# Tuning a minibinder for a bacterial GDP-mannose pyrophosphatase

The target is a bacterial GDP-mannose pyrophosphatase.

Target sequence: MLQHWRTLSSRAIHENPWWTYRLDDFEIPGGVKGQYHYVHTAGSSMVVPLTDDGRIIMVNQYRYLGRRESMEFPCGSLQHGQTYLETAHQELREEAGYTARTLESVGRFNPYNGVTDEMCEVFVATGLSPTQAQPDATEEFEVVACRPAELEALISQAKVWDGMTLAAWALARETVLGRLG

Starting binder sequence: MKTKRELMDESIDELIPIVEREARKNGVPEPAREAAIAALRAMRRNKGSPRSVMILLLSILAIINAAGRQ

Predicted complex (target, then binder):
């Protein structure tokens, strides 16, 4: 088991409504001291929406840096004291145009370990009902549906290439497949 | 009551002297300090979103952390 470090102090260097620049002083066992400059966020939520007939809802959008379309799960940052759960409901509605009766947490991951403490919580959403999507003014996307076997094939072919989407599927996969049984 | 754009712009303006101070304190070389400040100023001019500014700051802080370990 690796040694854990001690936080000696922690302070906000700068804060805005979206995130905080923090500075921690720490001590490694053996007395070595250091500082860590990082960005703190309240977190993010990501939703894997599953329809009653066993389809996964995703958002397809163009990603210029990849010069490709990207099938992704709805995702967004926590705002204004929102919980992970509240944010998950909001992003599902705004990006995919669904409400859900149930959102089950299946775990968390850190999207950029080493420079932020952000955790993204992943939910499987069931009991979906259509509603009106409210995408950001700069968003252009389409809502698509695929079966889990099709998603697995796209992943194995490297056609799903968004890292956060792959991580979310890794956490949600067993739960989604279990609900189809 | 300030808009989200105004709040983000104010945050960038406040970050510039903070980043300059922390980078210098941690031994970041002058060319890298100047590049970091120029990038923040570019975010200001181009109306960078909160997420875009955060991503830039993450890169700057990685440089500060690396320099401080020297």

All structures and binding effects described here are computed, not measured.

## 1. N26V+L61T+N65A

Q: How does the starting binder, our first template, respond to N26V+L61T+N65A?

A: Predicted binding is greatly reduced, so the template stays. Binder N65, in helix 3, lies against target Y36 and H37 and hydrogen-bonds to the H37 backbone, all of which alanine gives up. The shorter T61 keeps target Y21 and H37 but loses Y38, while V26 drops a faint contact. Together they probably loosen this end of the interface.

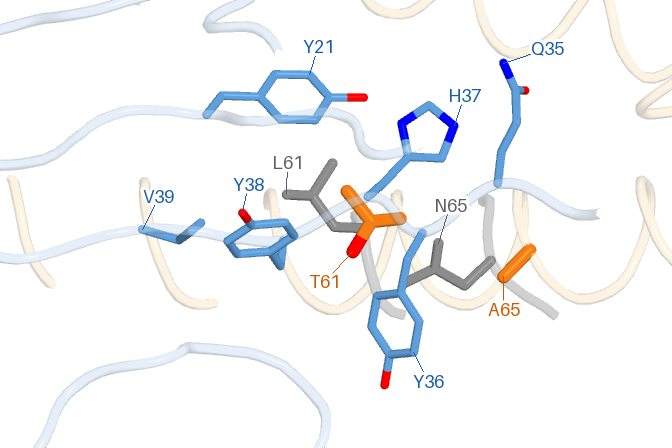
L61T and N65A near target Y21, Y36, H37 and Y38, with old side chains gray, new ones orange and target residues blue. In every panel, a dashed line is a polar contact in that particular model; a bond that most other predictions lack is treated as absent in the text.

## 2. S11H+L58F+I64V

Q: What does S11H+L58F+I64V do?

A: Predicted affinity is lower, and the variant is dropped. In helix 1, binder S11 hydrogen-bonds to target H14 and N16. Histidine trades the N16 bond for one to the target's E15 backbone. F58 adds target T116, and V64 still meets target H37. The added contacts bring no net benefit, perhaps because serine fits its site better.

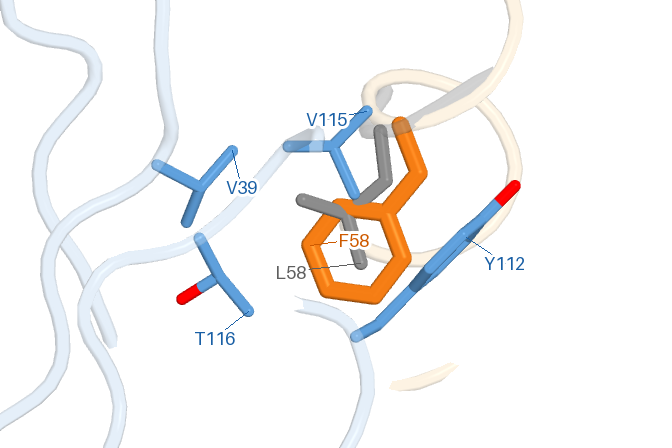
L58F beside target V39, Y112, V115 and T116.

## 3. M8Q+S11K+N65I

Q: How does M8Q+S11K+N65I fare?

A: It is predicted to be very damaging, and the binder cannot be placed reliably. The template's M8 rests on target W18, while its S11 and N65 supply hydrogen bonds. Lysine is much longer than serine, and isoleucine's side chain cannot hydrogen-bond, so both polar anchors may be lost.

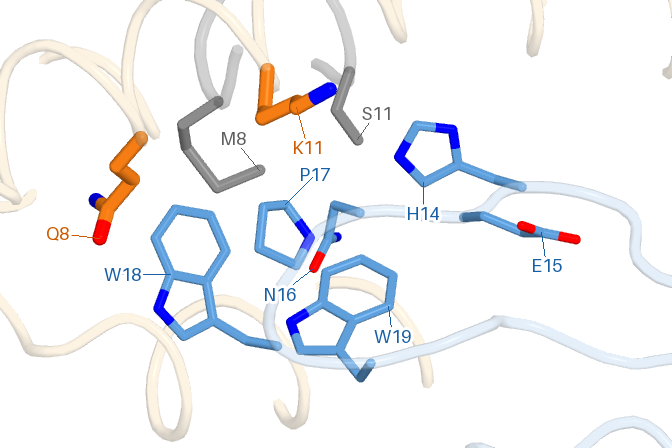
S11K and M8Q near target H14, N16 and W18.

## 4. L7Q+M8Q+L15W

Q: What follows from L7Q+M8Q+L15W, all in helix 1?

A: The result is a large predicted loss, with no dependable model of the complex. Binder L7 and M8 cover target W18, and both become polar. Binder L15 sits against target H14 and W19, where tryptophan may be too bulky. Their separate effects cannot be told apart.

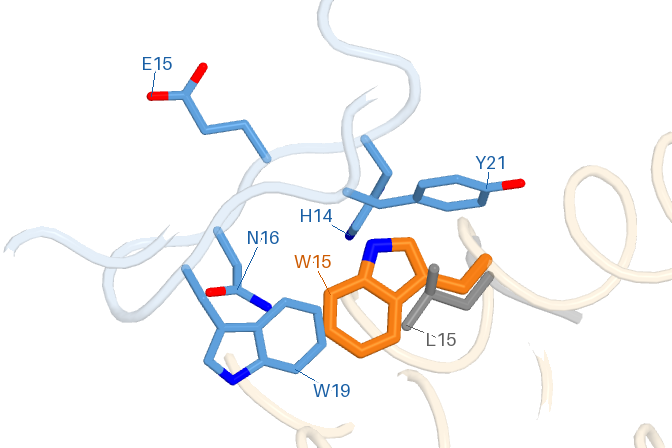
L15W near target H14 and W19, with the variant laid onto the template's pose.

## 5. E22K+M54V+L57E

Q: Where does E22K+M54V+L57E lead?

A: Predicted affinity is far lower, and the binding mode is uncertain. The template's M54 and L57 form a hydrophobic patch over target W19 and V39. Valine shortens one side chain and glutamate charges the other, which is probably costly on a nonpolar surface. E22K also reverses a charge beside target H37.

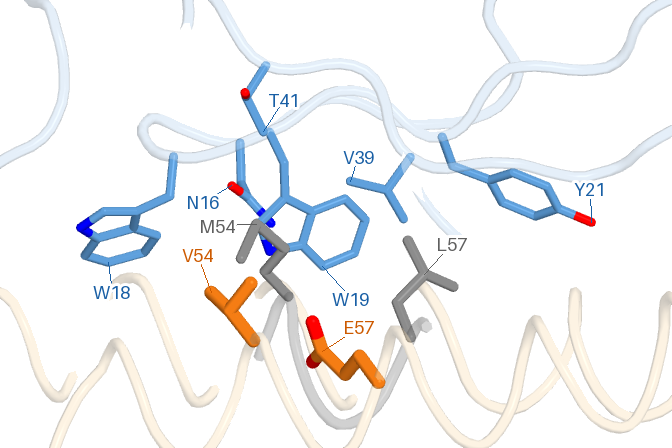
M54V and L57E near target W19, Y21 and V39.

## 6. K4P+L7Q+P29T

Q: What is the effect of K4P+L7Q+P29T?

A: Predicted binding is improved, and this variant becomes the template. Binder P4 and Q7 both keep target W18, and Q7 also reaches P17. T29 lies in a loop away from the interface. Elsewhere, binder L57 gains target Y21 while L58 loses Y112. Proline often suits the start of a helix, but no single substitution can be credited. L7Q also appeared in variant 4, so its partners probably mattered there.

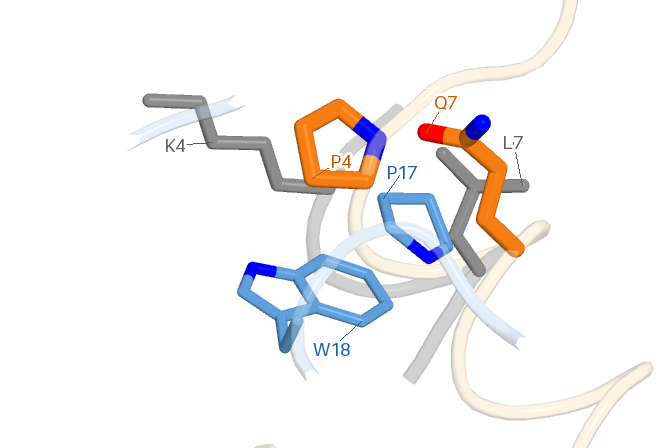
L7Q and K4P beside target P17 and W18.

## 7. M8L+S11Y+L57A

Q: How does the new template take M8L+S11Y+L57A?

A: The set is predicted to be severely damaging, leaving no trustworthy placement. Alanine removes most of binder L57, which spans target W19, Y21 and V39. Tyrosine puts a large ring where binder S11 bonds to target H14 and N16. Either could be costly, while M8L is a conservative change beside target W18.

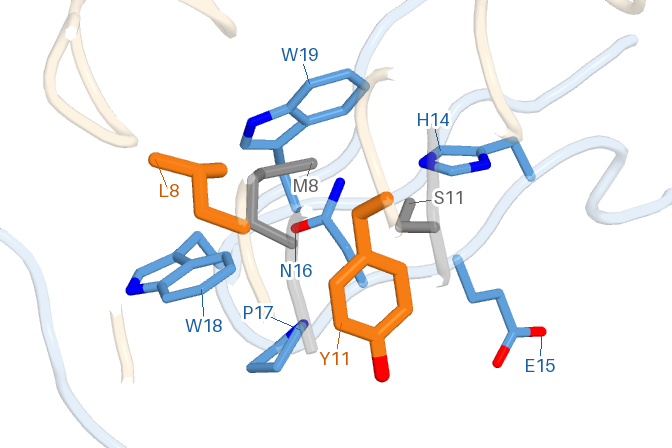
S11Y and M8L near target H14, N16 and W18.

## 8. I18H+P50L+L58F

Q: What happens with I18H+P50L+L58F?

A: Predicted binding is sharply reduced, and the complex cannot be modelled with confidence. In the template, I18 contacts target H14 and Y21, P50 meets W18 and bonds through its backbone to W19, and L58 touches V39. A more polar residue at 18 and larger ones at 50 and 58 may upset the fit of both helices.

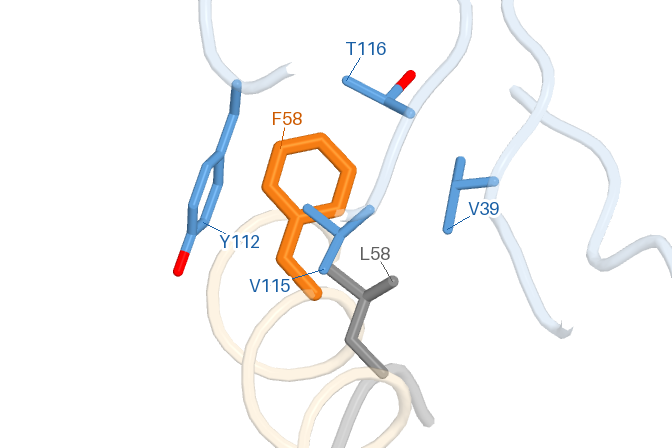
L58F near target V39, Y112, V115 and T116.

## 9. E14Q+L58A+I64T

Q: What does the prediction make of E14Q+L58A+I64T?

A: The substitutions are predicted to be tolerated, with no clear gain, so the template stays. Binder Q14 keeps target H14, and T64 keeps H37. A58 only grazes target V39 and V115, while binder M8 picks up W19 and binder N26 hydrogen-bonds to H37. Positions 14, 58 and 64 appear forgiving, though the new contacts may be compensating.

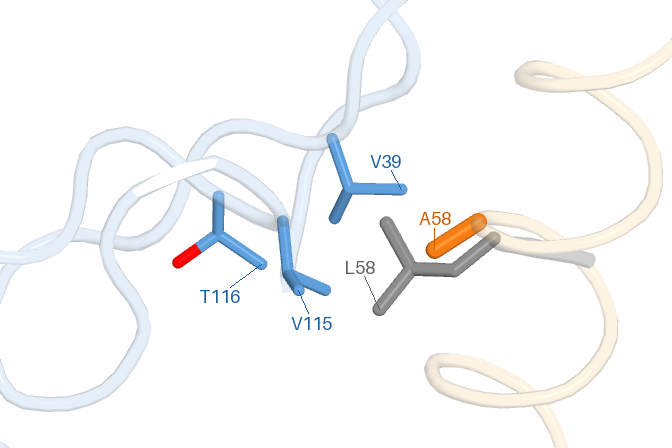
L58A beside target V39, V115 and T116.

## 10. Q7I+S11L+M54W

Q: How does Q7I+S11L+M54W compare with the template?

A: Predicted affinity is much lower, and the binder's position is unresolved. Leucine cannot make the side-chain hydrogen bonds of binder S11. Tryptophan may crowd the site of binder M54 against target W19 and V39, and Q7I puts a branched residue beside target P17 and W18. Greater hydrophobicity is evidently not enough.

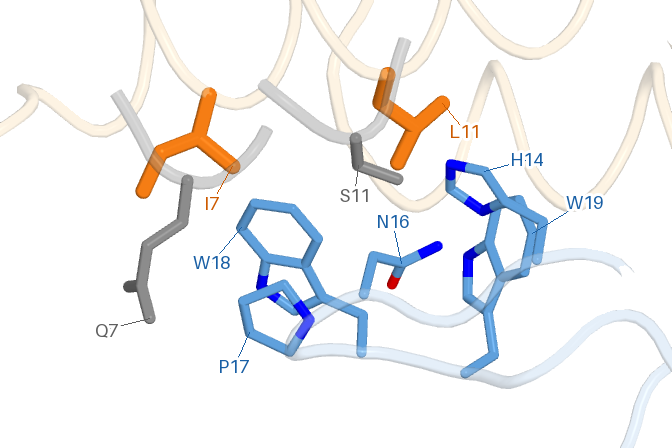
S11L and Q7I near target H14, N16, P17 and W18.

## 11. L15Y+P50A+L61F

Q: What comes of L15Y+P50A+L61F?

A: A large loss is predicted, without a reliable complex to inspect. Binder L15 fits against target H14 and W19, and L61 against Y21, H37 and Y38. These aromatic surfaces may leave little room for further rings. P50A also trims the binder's contact surface beside target W18.

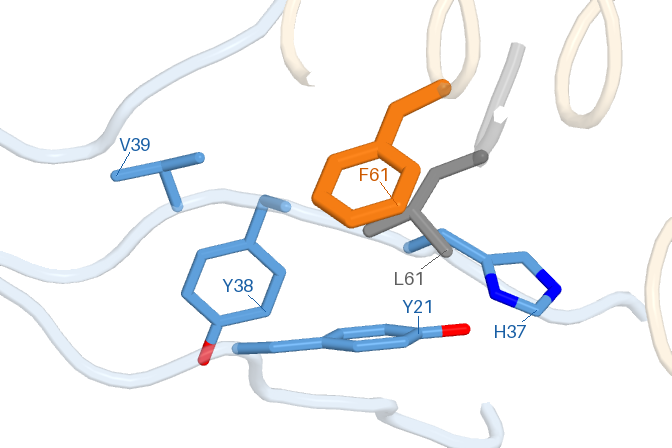
L61F near target Y21, H37 and Y38.

## 12. P4V+L15A+M54Y

Q: What does P4V+L15A+M54Y bring?

A: Predicted binding is greatly reduced. Binder Y54 keeps target W19 and V39, reaches T41, and hydrogen-bonds to T116 and E118, while V4 still meets W18. However, A15 loses target W19, and binder E14 loses target H14. With variants 4 and 11, this suggests that position 15 needs a medium-sized side chain, although it never changes alone.

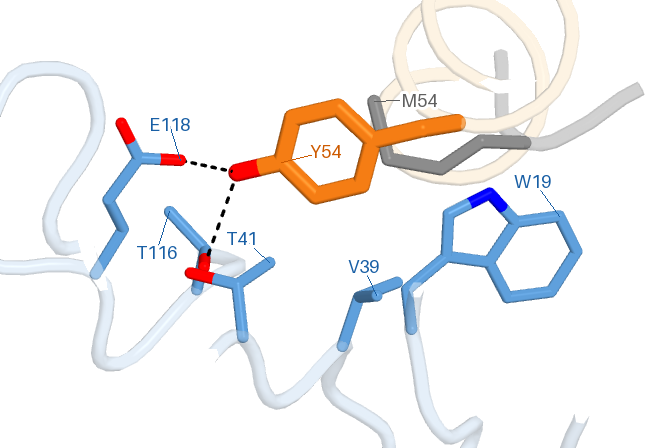
M54Y among target W19, V39, T41, T116 and E118.

## 13. Q7W+P50V+L61I

Q: How does Q7W+P50V+L61I turn out?

A: The variant is inferior by the computed score and is set aside. Binder V50 and I61 retain their predecessors' partners, and W7 adds target N16. Nearby, binder S11 shifts its packing from target N16 to H14, and binder I18 loses H14. The contacts offer no clear explanation, though helix 1 may sit less comfortably.

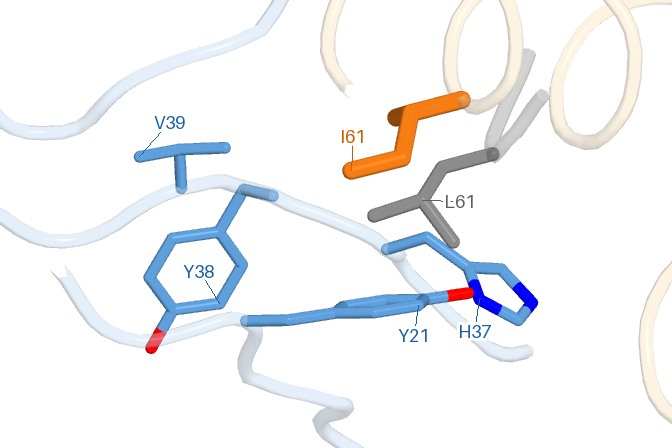
L61I beside target Y21, H37 and Y38.

## 14. P50I+V53T+L57V

Q: What is the result of P50I+V53T+L57V, all in helix 3?

A: It is a predicted loss. Binder I50 still meets target W18, but the backbone hydrogen bond to W19 disappears. The more polar T53 only brushes target W19, and the shorter V57 keeps W19 while losing Y21 and V39. Thinner coverage of this hydrophobic patch is a likely cause.

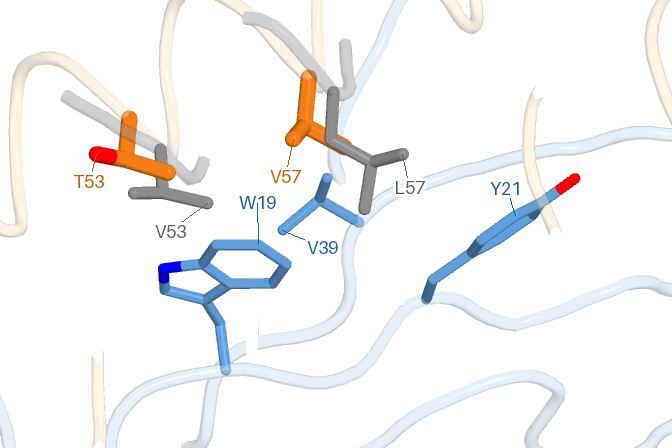
L57V and V53T near target W19, Y21 and V39.

## 15. Q7E+L58F+N65A

Q: How does the template respond to Q7E+L58F+N65A?

A: Predicted affinity is far lower. Binder E7 keeps target P17 and W18, and F58 extends from V39 to Y112, V115 and T116. As in variant 1, A65 loses target H37 and the hydrogen bond to its backbone. That shared loss points to N65 as an anchor, although every variant carrying L58F also does poorly.

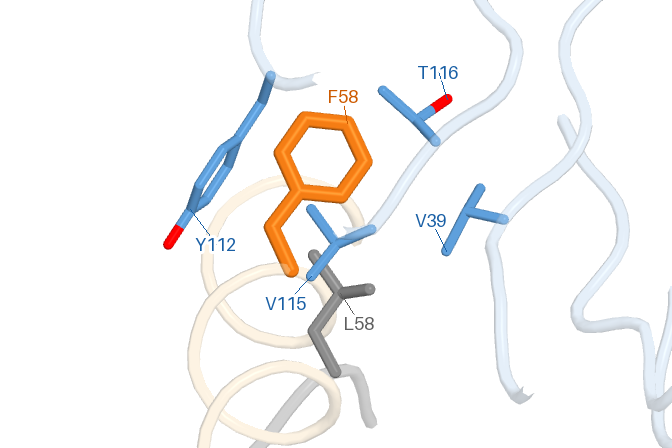
L58F against target V39, Y112, V115 and T116.

## 16. E14H+M54F+L58Y

Q: What difference does E14H+M54F+L58Y make?

A: Predicted binding is essentially unchanged, and the template is kept. The binder's new H14 touches the target's H14, as glutamate did. Binder F54 holds target W19 and V39 and adds T41, while Y58 swaps V39 for V115. Rings can therefore fit at 54 and 58, though this combination offers no advantage.

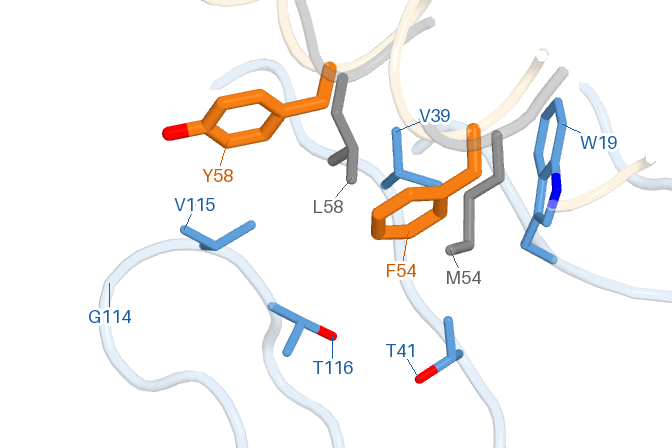
M54F and L58Y near target W19, V39, T41 and V115.

## 17. M8L+E14R+I55E

Q: Where does M8L+E14R+I55E leave the binder?

A: The set is predicted to be advantageous and becomes the template. Binder L8 keeps target W18, R14 keeps target H14, and E55 makes no lasting target contact. The gains appear elsewhere: binder R51 forms a salt bridge with target E118, L58 regains Y112, and N65 meets Y36. E55 lies a helical turn from R51 and might help orient it, but no variant isolates that effect.

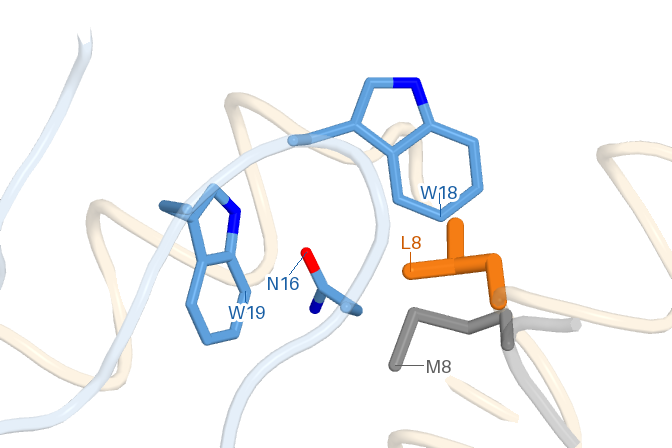
M8L near target N16, W18 and W19.

## 18. Q7E+R51L+M54R

Q: What happens with Q7E+R51L+M54R?

A: Predicted binding is strongly reduced, so the template stands. Replacing binder R51 removes its hydrogen bond to target S77 and its salt bridge with E118. R54 makes its own bridge to E118, but brings charge against target W19 and V39, which may be costly. Binder E7 also slips from target W18 to P17, and L58 loses T116.

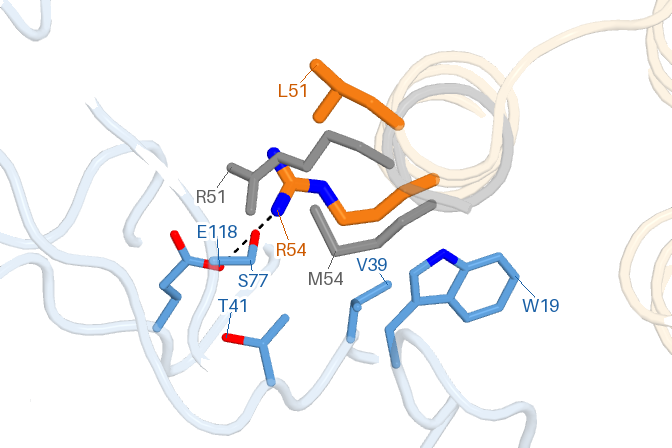
M54R and R51L near target W19, V39, S77 and E118.

## What the predictions favor

The best design overall is variant 17, which carries K4P+L7Q+M8L+E14R+P29T+I55E. It is superior to the starting binder by the computed score, and its interface is modelled with confidence.

Final binder sequence: MKTPREQLDESIDRLIPIVEREARKNGVTEPAREAAIAALRAMRRNKGSPRSVMELLLSILAIINAAGRQ

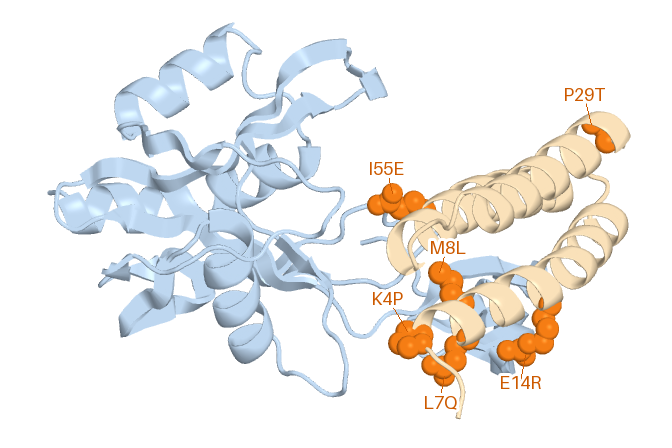
The final complex, with the target pale blue, the binder pale orange and side chains that differ from the start as orange spheres.

The predictions favor medium-sized nonpolar side chains against the target's aromatic strand residues. Binder L15, V53, M54 and L57 surround target W19, while I18 and L61 meet target Y21. Binder L8 and P50 contact target W18, with glutamine acceptable nearby at 7.

Polar anchors complete the interface: binder S11 to target H14 and N16, N65 to the H37 backbone, the P50 backbone to W19, and R51 to S77 and E118. Binder positions 14, 58 and 64 allow more variety, and 54 can take phenylalanine.

Because substitutions always come in groups, the warnings are inferences. The predictions argue against enlarging S11, replacing N65, P50 or R51, shrinking or adding rings at L15 and L61, shortening L57, and placing charge at 54 or 57. Extra contacts appear to be worth little when they come at the cost of these anchors or the snug packing around target W19.